# Tuning a nanobody against a DUF1311 protein

The target is a DUF1311 domain-containing protein from Rhizobiaceae: MSESTAATRALIFALLAAPLLAGAQTAHAASFDCNKPDLAADEQAICQTPALNDMDVKMVTTFDLLSGLLAMGARGSLQDQQIAWLTKRGECGADLDCLTTAYVARMADLAKVYDGLQRPQ

The starting binder is a 121-residue nanobody (VHH): EVQLVESGGGTVQPGGSLRLSCEVSGTISSDYWIGWDRQAPGKQRELVATIIGDGKIVYADSVKGRFAISRDKDKNTVYLEMNNLKPEDTAVYYCDVWQFDSFGIPIDVSWGQGTQVTVSS

In silico complex, binder last:
Amino acid sequence: MSESTAATRALIFALLAAPLLAGAQTAHAASFDCNKPDLAADEQAICQTPALNDMDVKMVTTFDLLSGLLAMGARGSLQDQQIAWLTKRGECGADLDCLTTAYVARMADLAKVYDGLQRPQ
Amino acid sequence: EVQLVESGGGTVQPGGSLRLSCEVSGTISSDYWIGWDRQAPGKQRELVATIIGDGKIVYADSVKGRFAISRDKDKNTVYLEMNNLKPEDTAVYYCDVWQFDSFGIPIDVSWGQGTQVTVSS
């Protein structure tokens, strides 16, 4: 076996191994586990994008606060809206502008619920 | 405590233009989202345009390219320039601000009284 054959195989293997992007996964999303193996495309984008992660923290913190303050029937409605919204967020895939718009729209909806608590007439 | 006062609403013909103003008074946190929502009769309140914490602007698809949000920090005023108005833009327009603390946790949401925009021939 010639040394040139071994060198050729080593060079090809080294080039294919050159993507040394250590995937140190950032687990900064507040509402779900960024280290799970089954992340959907929207979840991966949120985990990898600090601005989206910050919006997720704002959204889930607001949702949890309101859920704790609402009576049983209104809490159930809020939870149903959250499930529907998560489905719509999933439809964005990894589109960062779509995801940003989804979070801003959800926060606007949560603000309306918050206003109802401050002005219950 | 933050107070918001909208002005500039009115009645215009289709294709017309209006400029809404929202004057902000009181003490605001350094992390806030400020913008405009609207509510048409019989419909849910919906996002129109928002300036989020890093200055990024988000528009609803239905107004993109026709409406422009801007902020004048010297006057503590947020504007919504509405061009090429359509009958479906008829609604009460609300200025709102959502304040967050330095950790991104919601402090409070504030609304204006709303200003009526009517687009009719």
């Amino acid at each position: 076996m010639s040394e040139s054959t071994a060198a050729t195989r080593a060079l090809i293997f080294a080039l294919l191994a050159a993507p040394l992007l250590a995937g140190a996964q950032t687990a900064h999303a507040a509402s779900f586990d960024c280290n799970k193996p089954d992340l959907a495309a929207d979840e991966q984008a949120i985990c990898q994008t600090p601005a989206l992660n910050d919006m997720d923290v704002k959204m889930v913190t607001t949702f949890d606060l309101l859920s704790g303050l609402l009576a049983m029937g209104a809490r159930g409605s809020l939870q149903d809206q959250q499930i529907a919204w998560l489905t719509k967020r999933g439809e964005c895939g990894a589109d960062l502008d779509c995801l940003t718009t989804a979070y801003v729209a959800r926060m606007a909806d949560l603000a309306k619920v918050y206003d109802g608590l401050q002005r219950p007439q | 405590e933050v107070q918001l006062v909208e002005s500039g609403g009115g009645t215009v013909q289709p294709g017309g233009s209006l400029r809404l103003s929202c004057e902000v008074s009181g003490t605001i946190s350094s992390d806030y989202w400020i913008g405009w929502d609207r509510q048409a009769p019989g419909k849910q309140r919906e996002l129109v345009a928002t300036i989020i914490g890093d200055g990024k602007i988000v528009y609803a698809d239905s107004v993109k390219g026709r409406f422009a949000i801007s902020r004048d920090k010297d006057k503590n005023t947020v504007y919504l320039e509405m061009n090429n108005l359509k009958p479906e833009d008829t609604a009460v327009y609300y200025c709102d601000v959502w304040q967050f603390d330095s950790f991104g946790i919601p402090i409070d949401v504030s609304w204006g009284q709303g200003t009526q925009v009517t687009v009719s021939s």

The site is helical. The binder's CDR1 sits by target M55 and K58, CDR2 by target T100 and V104, and CDR3 stretches from target T61 to Y114. Numbering is sequential along each chain, and every substitution is in the binder.

All structures and binding changes here are computed, not measured. Each variant is compared with the working design, initially the starting nanobody, which is replaced only by a predicted improvement.

## D31A

Does D31A leave predicted binding unchanged?

Prediction: No, it drops sharply.

In CDR1, D31 forms a salt bridge with target K58. Alanine has no charge to offer, and the variant has no reliable modelled pose, suggesting that this pairing helps anchor the complex.

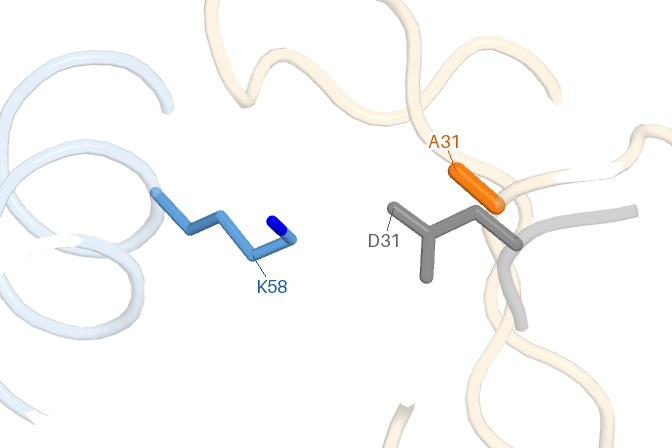
D31A near target K58, with the old side chain gray, the new one orange and target residues blue. Each close-up shows one of several predicted models, with close polar atoms joined by dashes; some don't hold up in repeat predictions, and the text doesn't count them.

## I52T and F100P

How does predicted affinity respond to I52T with F100P?

Prediction: It falls steeply.

I52 in CDR2 grazes target M55, T100 and V104, while F100 in CDR3 rests against target K58 and M107. Afterward, no convincing pose emerges. Threonine adds polarity, and proline removes an aromatic ring and constrains the backbone, so either could be responsible.

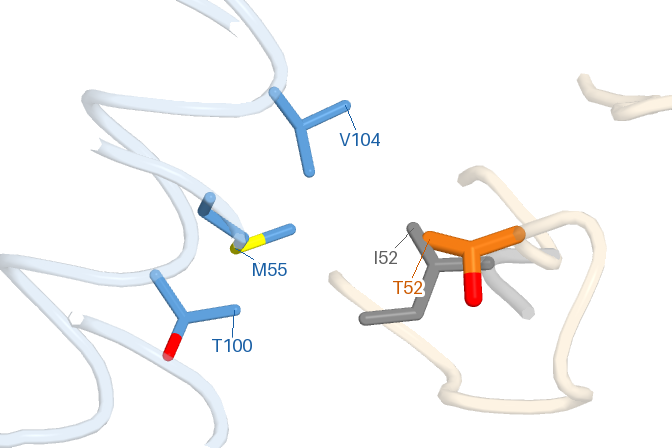
I52T with target M55, T100 and V104.

## I52F

Is I52F alone a predicted upgrade?

Prediction: No, a major downgrade.

Isoleucine's light contacts again give way to an uncertain pose. Phenylalanine is also hydrophobic, so the likelier problem is fitting its larger, rigid ring beside target M55 and V104.

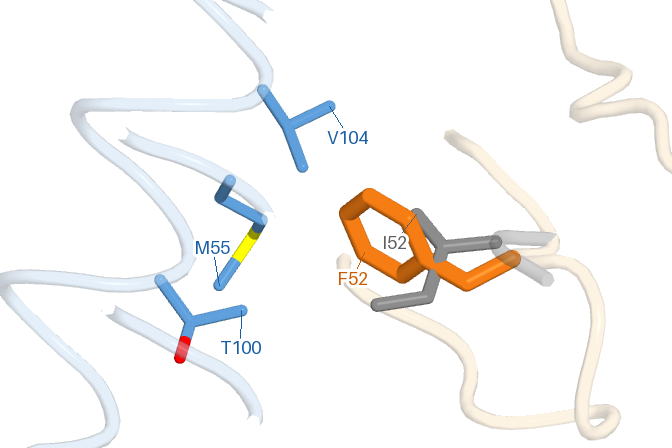
I52F laid onto the earlier pose, with target M55, T100 and V104.

## W33Y and W98F

Are W33Y and W98F together harmful or helpful to the modelled complex?

Prediction: Neither; roughly neutral.

Y33 in CDR1 keeps tryptophan's contacts with target M55, K58 and M107 but loses V104. F98 in CDR3 keeps target M107 and A111 but loses T62 and L110. Binder D108 also loses its hydrogen bond to target Y114. The smaller rings seem tolerated, though opposing effects could be cancelling.

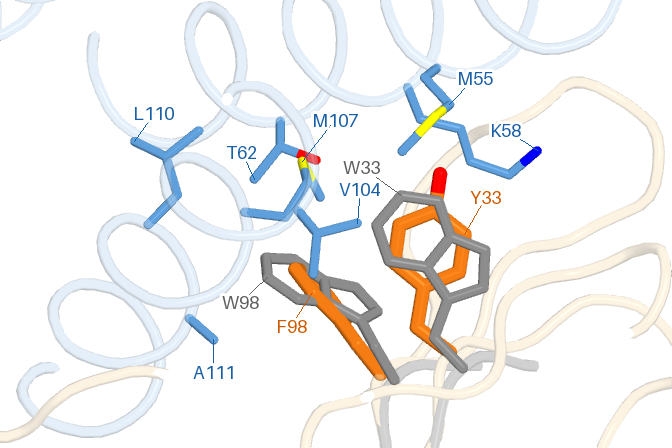
W33Y and W98F with target residues including M55, K58, M107 and A111.

## D31R

Does predicted binding stay the same with D31R?

Prediction: No, it goes far down.

Arginine puts a positive charge where aspartate paired with target K58, and the pose becomes unreliable. Repulsion may contribute, but the alanine result suggests that losing the acid is enough.

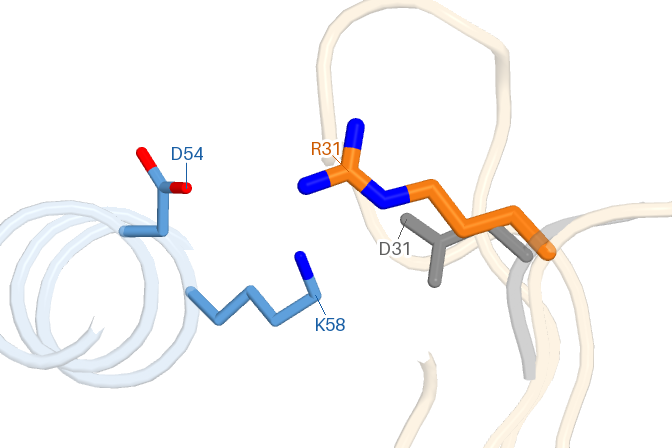
D31R laid onto the earlier pose, with target D54 and K58.

## P106Q

What does P106Q do to predicted affinity?

Prediction: It falls.

In CDR3, P106 lies against target T61 and T62. Glutamine only brushes T61, and binder D108's hydrogen bond to target Y114 disappears. A flexible, polar side chain seems a poor replacement for proline's nonpolar ring.

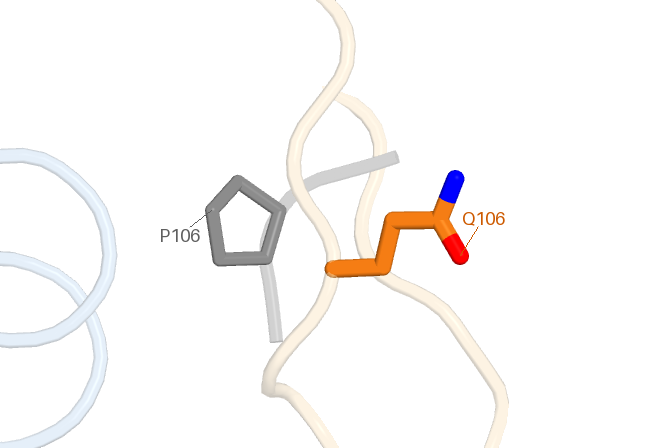
P106Q, with the old binder laid onto the new pose.

## K56T and P106L

Is K56T with P106L an upgrade in the model?

Prediction: Yes, an upgrade.

In CDR2, T56 gives up lysine's salt bridge to target D97 and most of its contact with target T100. L106 leaves target T61, keeps T62 and reaches Y114.

Elsewhere in CDR3, the backbones of G104 and I107 gain hydrogen bonds to target T61 and Y114, respectively, and W98 trades target T62 for A108. Binder I105 loses target T61, and binder D108 loses its bond to target Y114. Leucine may help reseat the loop, though neither substitution is tested alone. Both enter the working design.

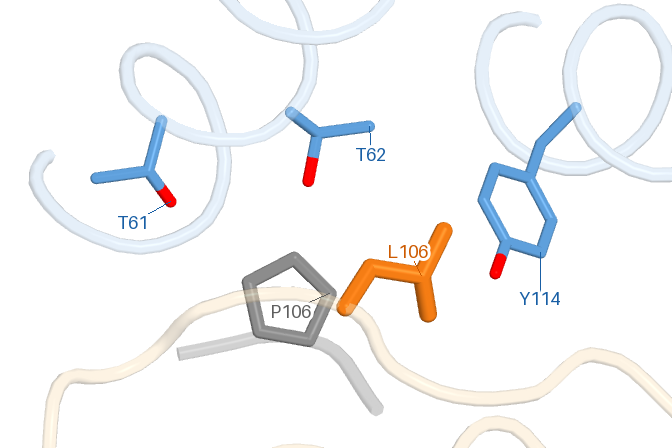
P106L with target T61, T62 and Y114.

## W98F

Is W98F alone helpful or harmful to the predicted complex?

Prediction: Helpful.

Tryptophan now touches target M107, A108 and A111. Phenylalanine retains only the alanines, and binder V109 loses a backbone hydrogen bond to target R119. These losses don't explain the gain, although a smaller ring may fit more easily. The earlier neutral pairing included W33Y and had a different background. F98 is carried forward.

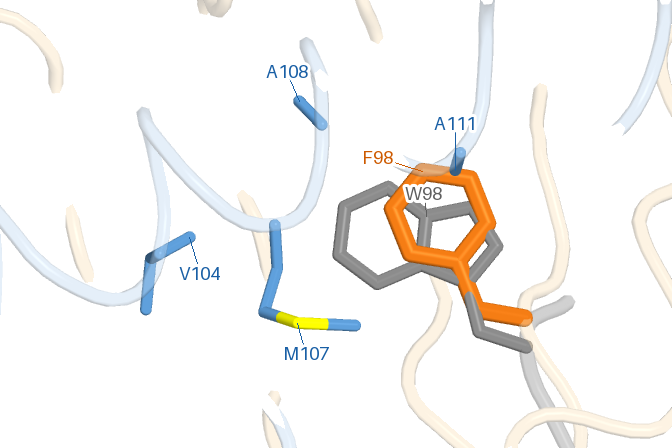
W98F with target V104, M107, A108 and A111.

## F100Y and G104T

Do F100Y and G104T leave predicted binding unchanged?

Prediction: No, it declines sharply.

Y100 preserves the contacts with target K58 and M107. In the same loop, G104 skims target K58 and T61, whereas T104 leans on target V57. The contacts don't account for so large a drop. Tyrosine's hydroxyl may be awkward to bury, or threonine may restrict a bend that glycine allows.

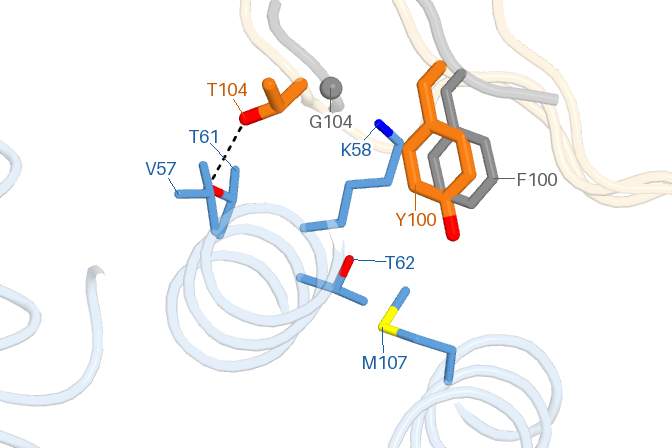
F100Y and G104T with target residues including V57, K58 and M107.

## F98M

How does predicted affinity change with F98M?

Prediction: It rises.

Methionine keeps target A111 and swaps target A108 for M107. Its slim, flexible side chain plausibly conforms to this nonpolar patch better than either ring. M98 joins the working design.

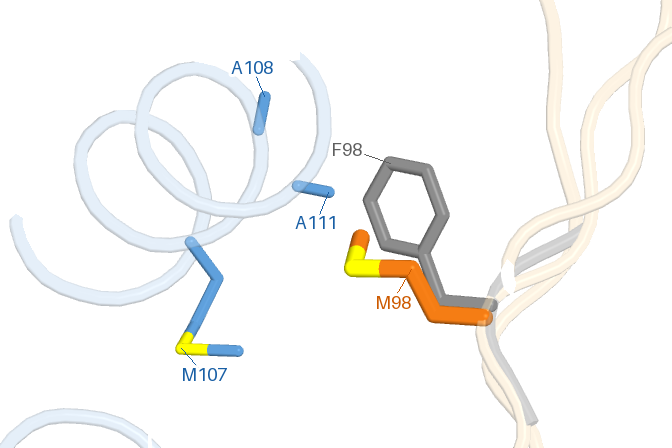
F98M with target M107, A108 and A111.

## L106N

Is L106N a predicted upgrade?

Prediction: No, a severe downgrade.

Leucine sits against target Y114, while asparagine holds no consistent target contact. Together with the glutamine result, this suggests that position 106 needs nonpolar surface.

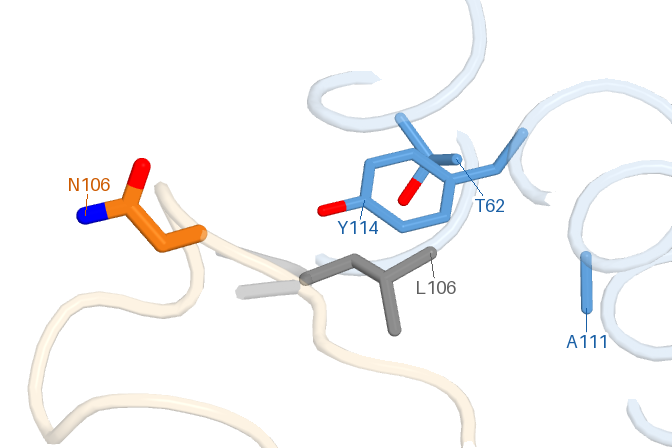
L106N with target T62, A111 and Y114.

## F100D and V109R

Do F100D and V109R help or harm the modelled complex?

Prediction: They harm it greatly.

D100 makes a salt bridge with target K58 but abandons phenylalanine's packing against K58 and M107. Also in CDR3, R109 keeps valine's contact with target A111, loses Y114 and D115, and brings its positive charge up against target K112.

Binder W33 loses target K58, and both L106's contact and I107's backbone bond with target Y114 vanish. New packing by binder I105 on target L65 and by I107 on Y114 apparently cannot compensate. Either substitution could drive the decline.

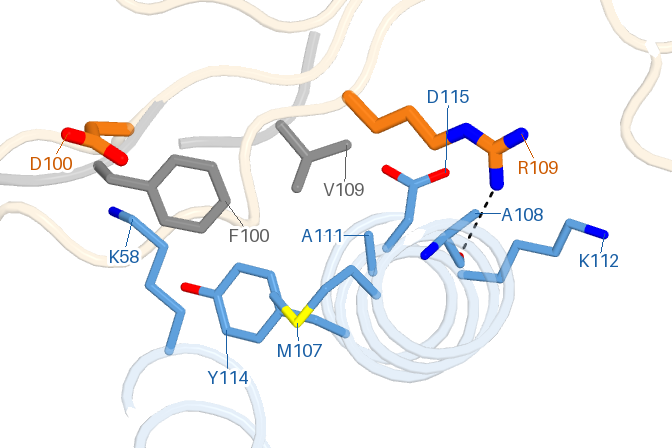
V109R and F100D with target residues including K58, M107, K112 and Y114.

## D108N

Does D108N leave predicted binding unchanged?

Prediction: Yes, essentially unchanged.

This CDR3 aspartate now hydrogen-bonds to target Q118, whereas asparagine merely grazes target Y114. Neither that bond nor the charge appears essential. The working design keeps D108.

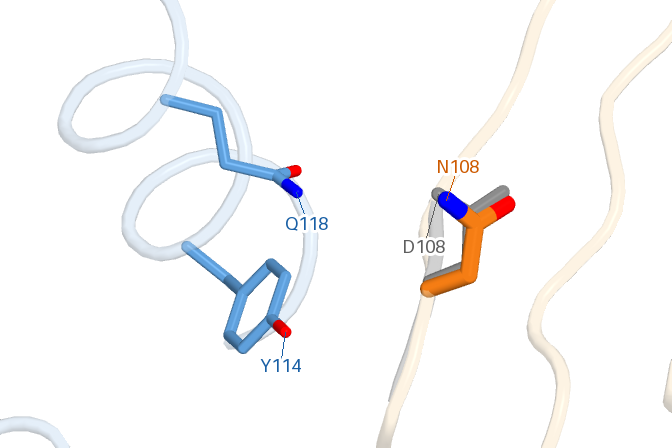
D108N with target Y114 and Q118.

## G104E

What happens to predicted affinity with G104E?

Prediction: It falls.

Where glycine made only light contact, glutamate meets target V57 and K58, forms a salt bridge with K58 and has a backbone hydrogen bond to target T61. Binder L106 also gains target T62. However, the new acid lies near the target's D54. Repulsion there, or lost glycine flexibility, may outweigh the additions.

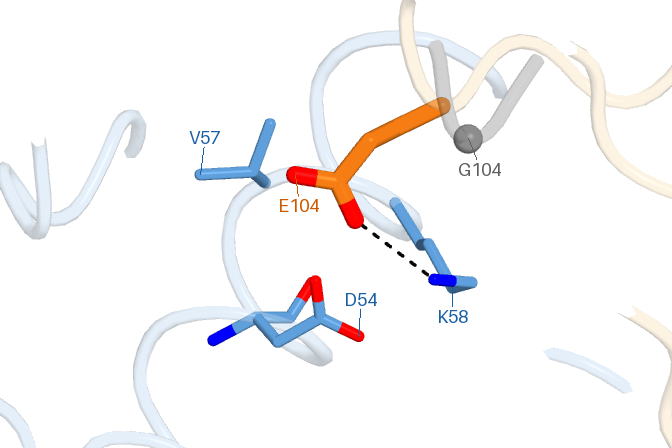
G104E with target D54, V57 and K58.

## D54T and L106P

Is D54T with L106P an upgrade in the model?

Prediction: No, a large downgrade.

The binder's D54, in CDR2, lightly touches target A51, and threonine has no lasting target contact. Proline at 106 meets target T62 and L65 instead of Y114. Binder I105 regains target T61, but I107 loses its backbone bond to target Y114. Undoing that arrangement is a plausible cause, though D54T may contribute.

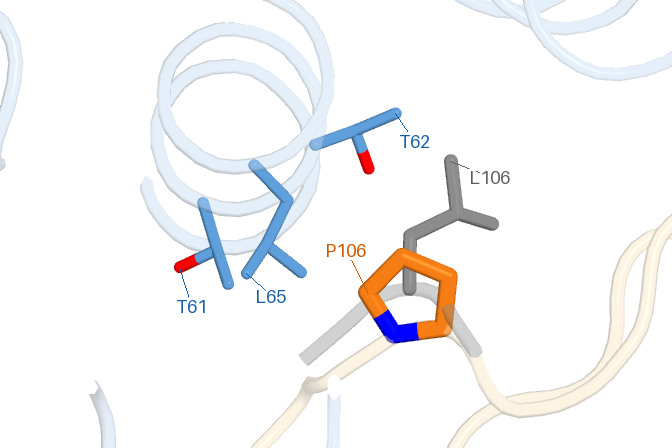
L106P, with the old binder laid onto the new pose and target T61, T62 and L65 drawn.

## T56Q

Is T56Q harmful or helpful to the predicted complex?

Prediction: Neither; about neutral.

Threonine just reaches target T100, and glutamine brushes both T100 and target A51. The position seems peripheral enough to accept either. T56 stays.

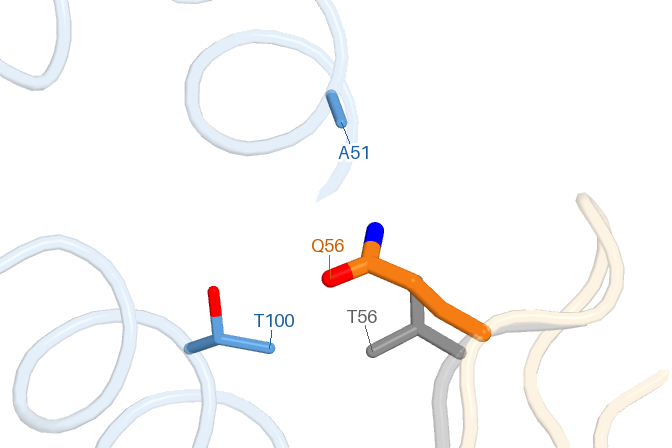
T56Q with target A51 and T100.

## The resulting design

The best design carries K56T, W98M and P106L: EVQLVESGGGTVQPGGSLRLSCEVSGTISSDYWIGWDRQAPGKQRELVATIIGDGTIVYADSVKGRFAISRDKDKNTVYLEMNNLKPEDTAVYYCDVMQFDSFGILIDVSWGQGTQVTVSS

Its modelled interface is confident, and it is predicted to bind far better than the starting nanobody.

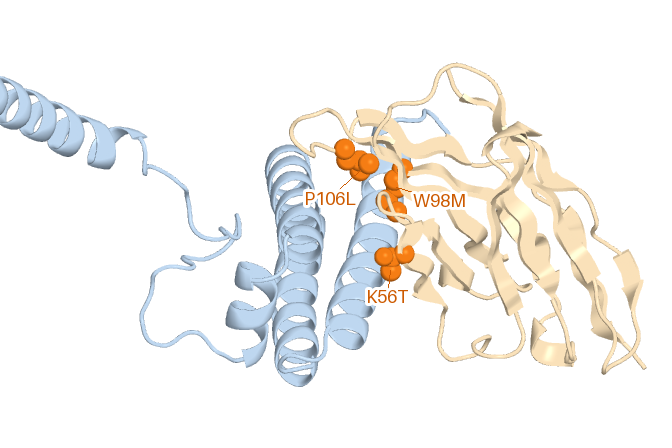
The final complex, with the target pale blue, the binder pale orange and changed side chains as orange spheres.

## What this target wants

The predictions favor an acid at binder position 31 facing target K58, alongside a largely hydrophobic interface. Binder W33 and F100 cover target K58 and M107, while L47, T50 and V58 gather around target V104. Position 98 does best with flexible methionine against target M107 and A111. Around target Y114, the favored arrangement combines leucine at 106, a backbone hydrogen bond from I107 and nonpolar contact from V109.

Positions 56 and 108 accept the polar alternatives tried. The predictions favor keeping I52 and G104, and also F100 and V109, although those last two are only changed in pairs. They argue against removing the charge at 31, placing a ring at 52 or putting an amide at 106. Added charges deserve caution near target D54 and K112, and extra salt bridges to target K58 bring no predicted gain in the variants that form them.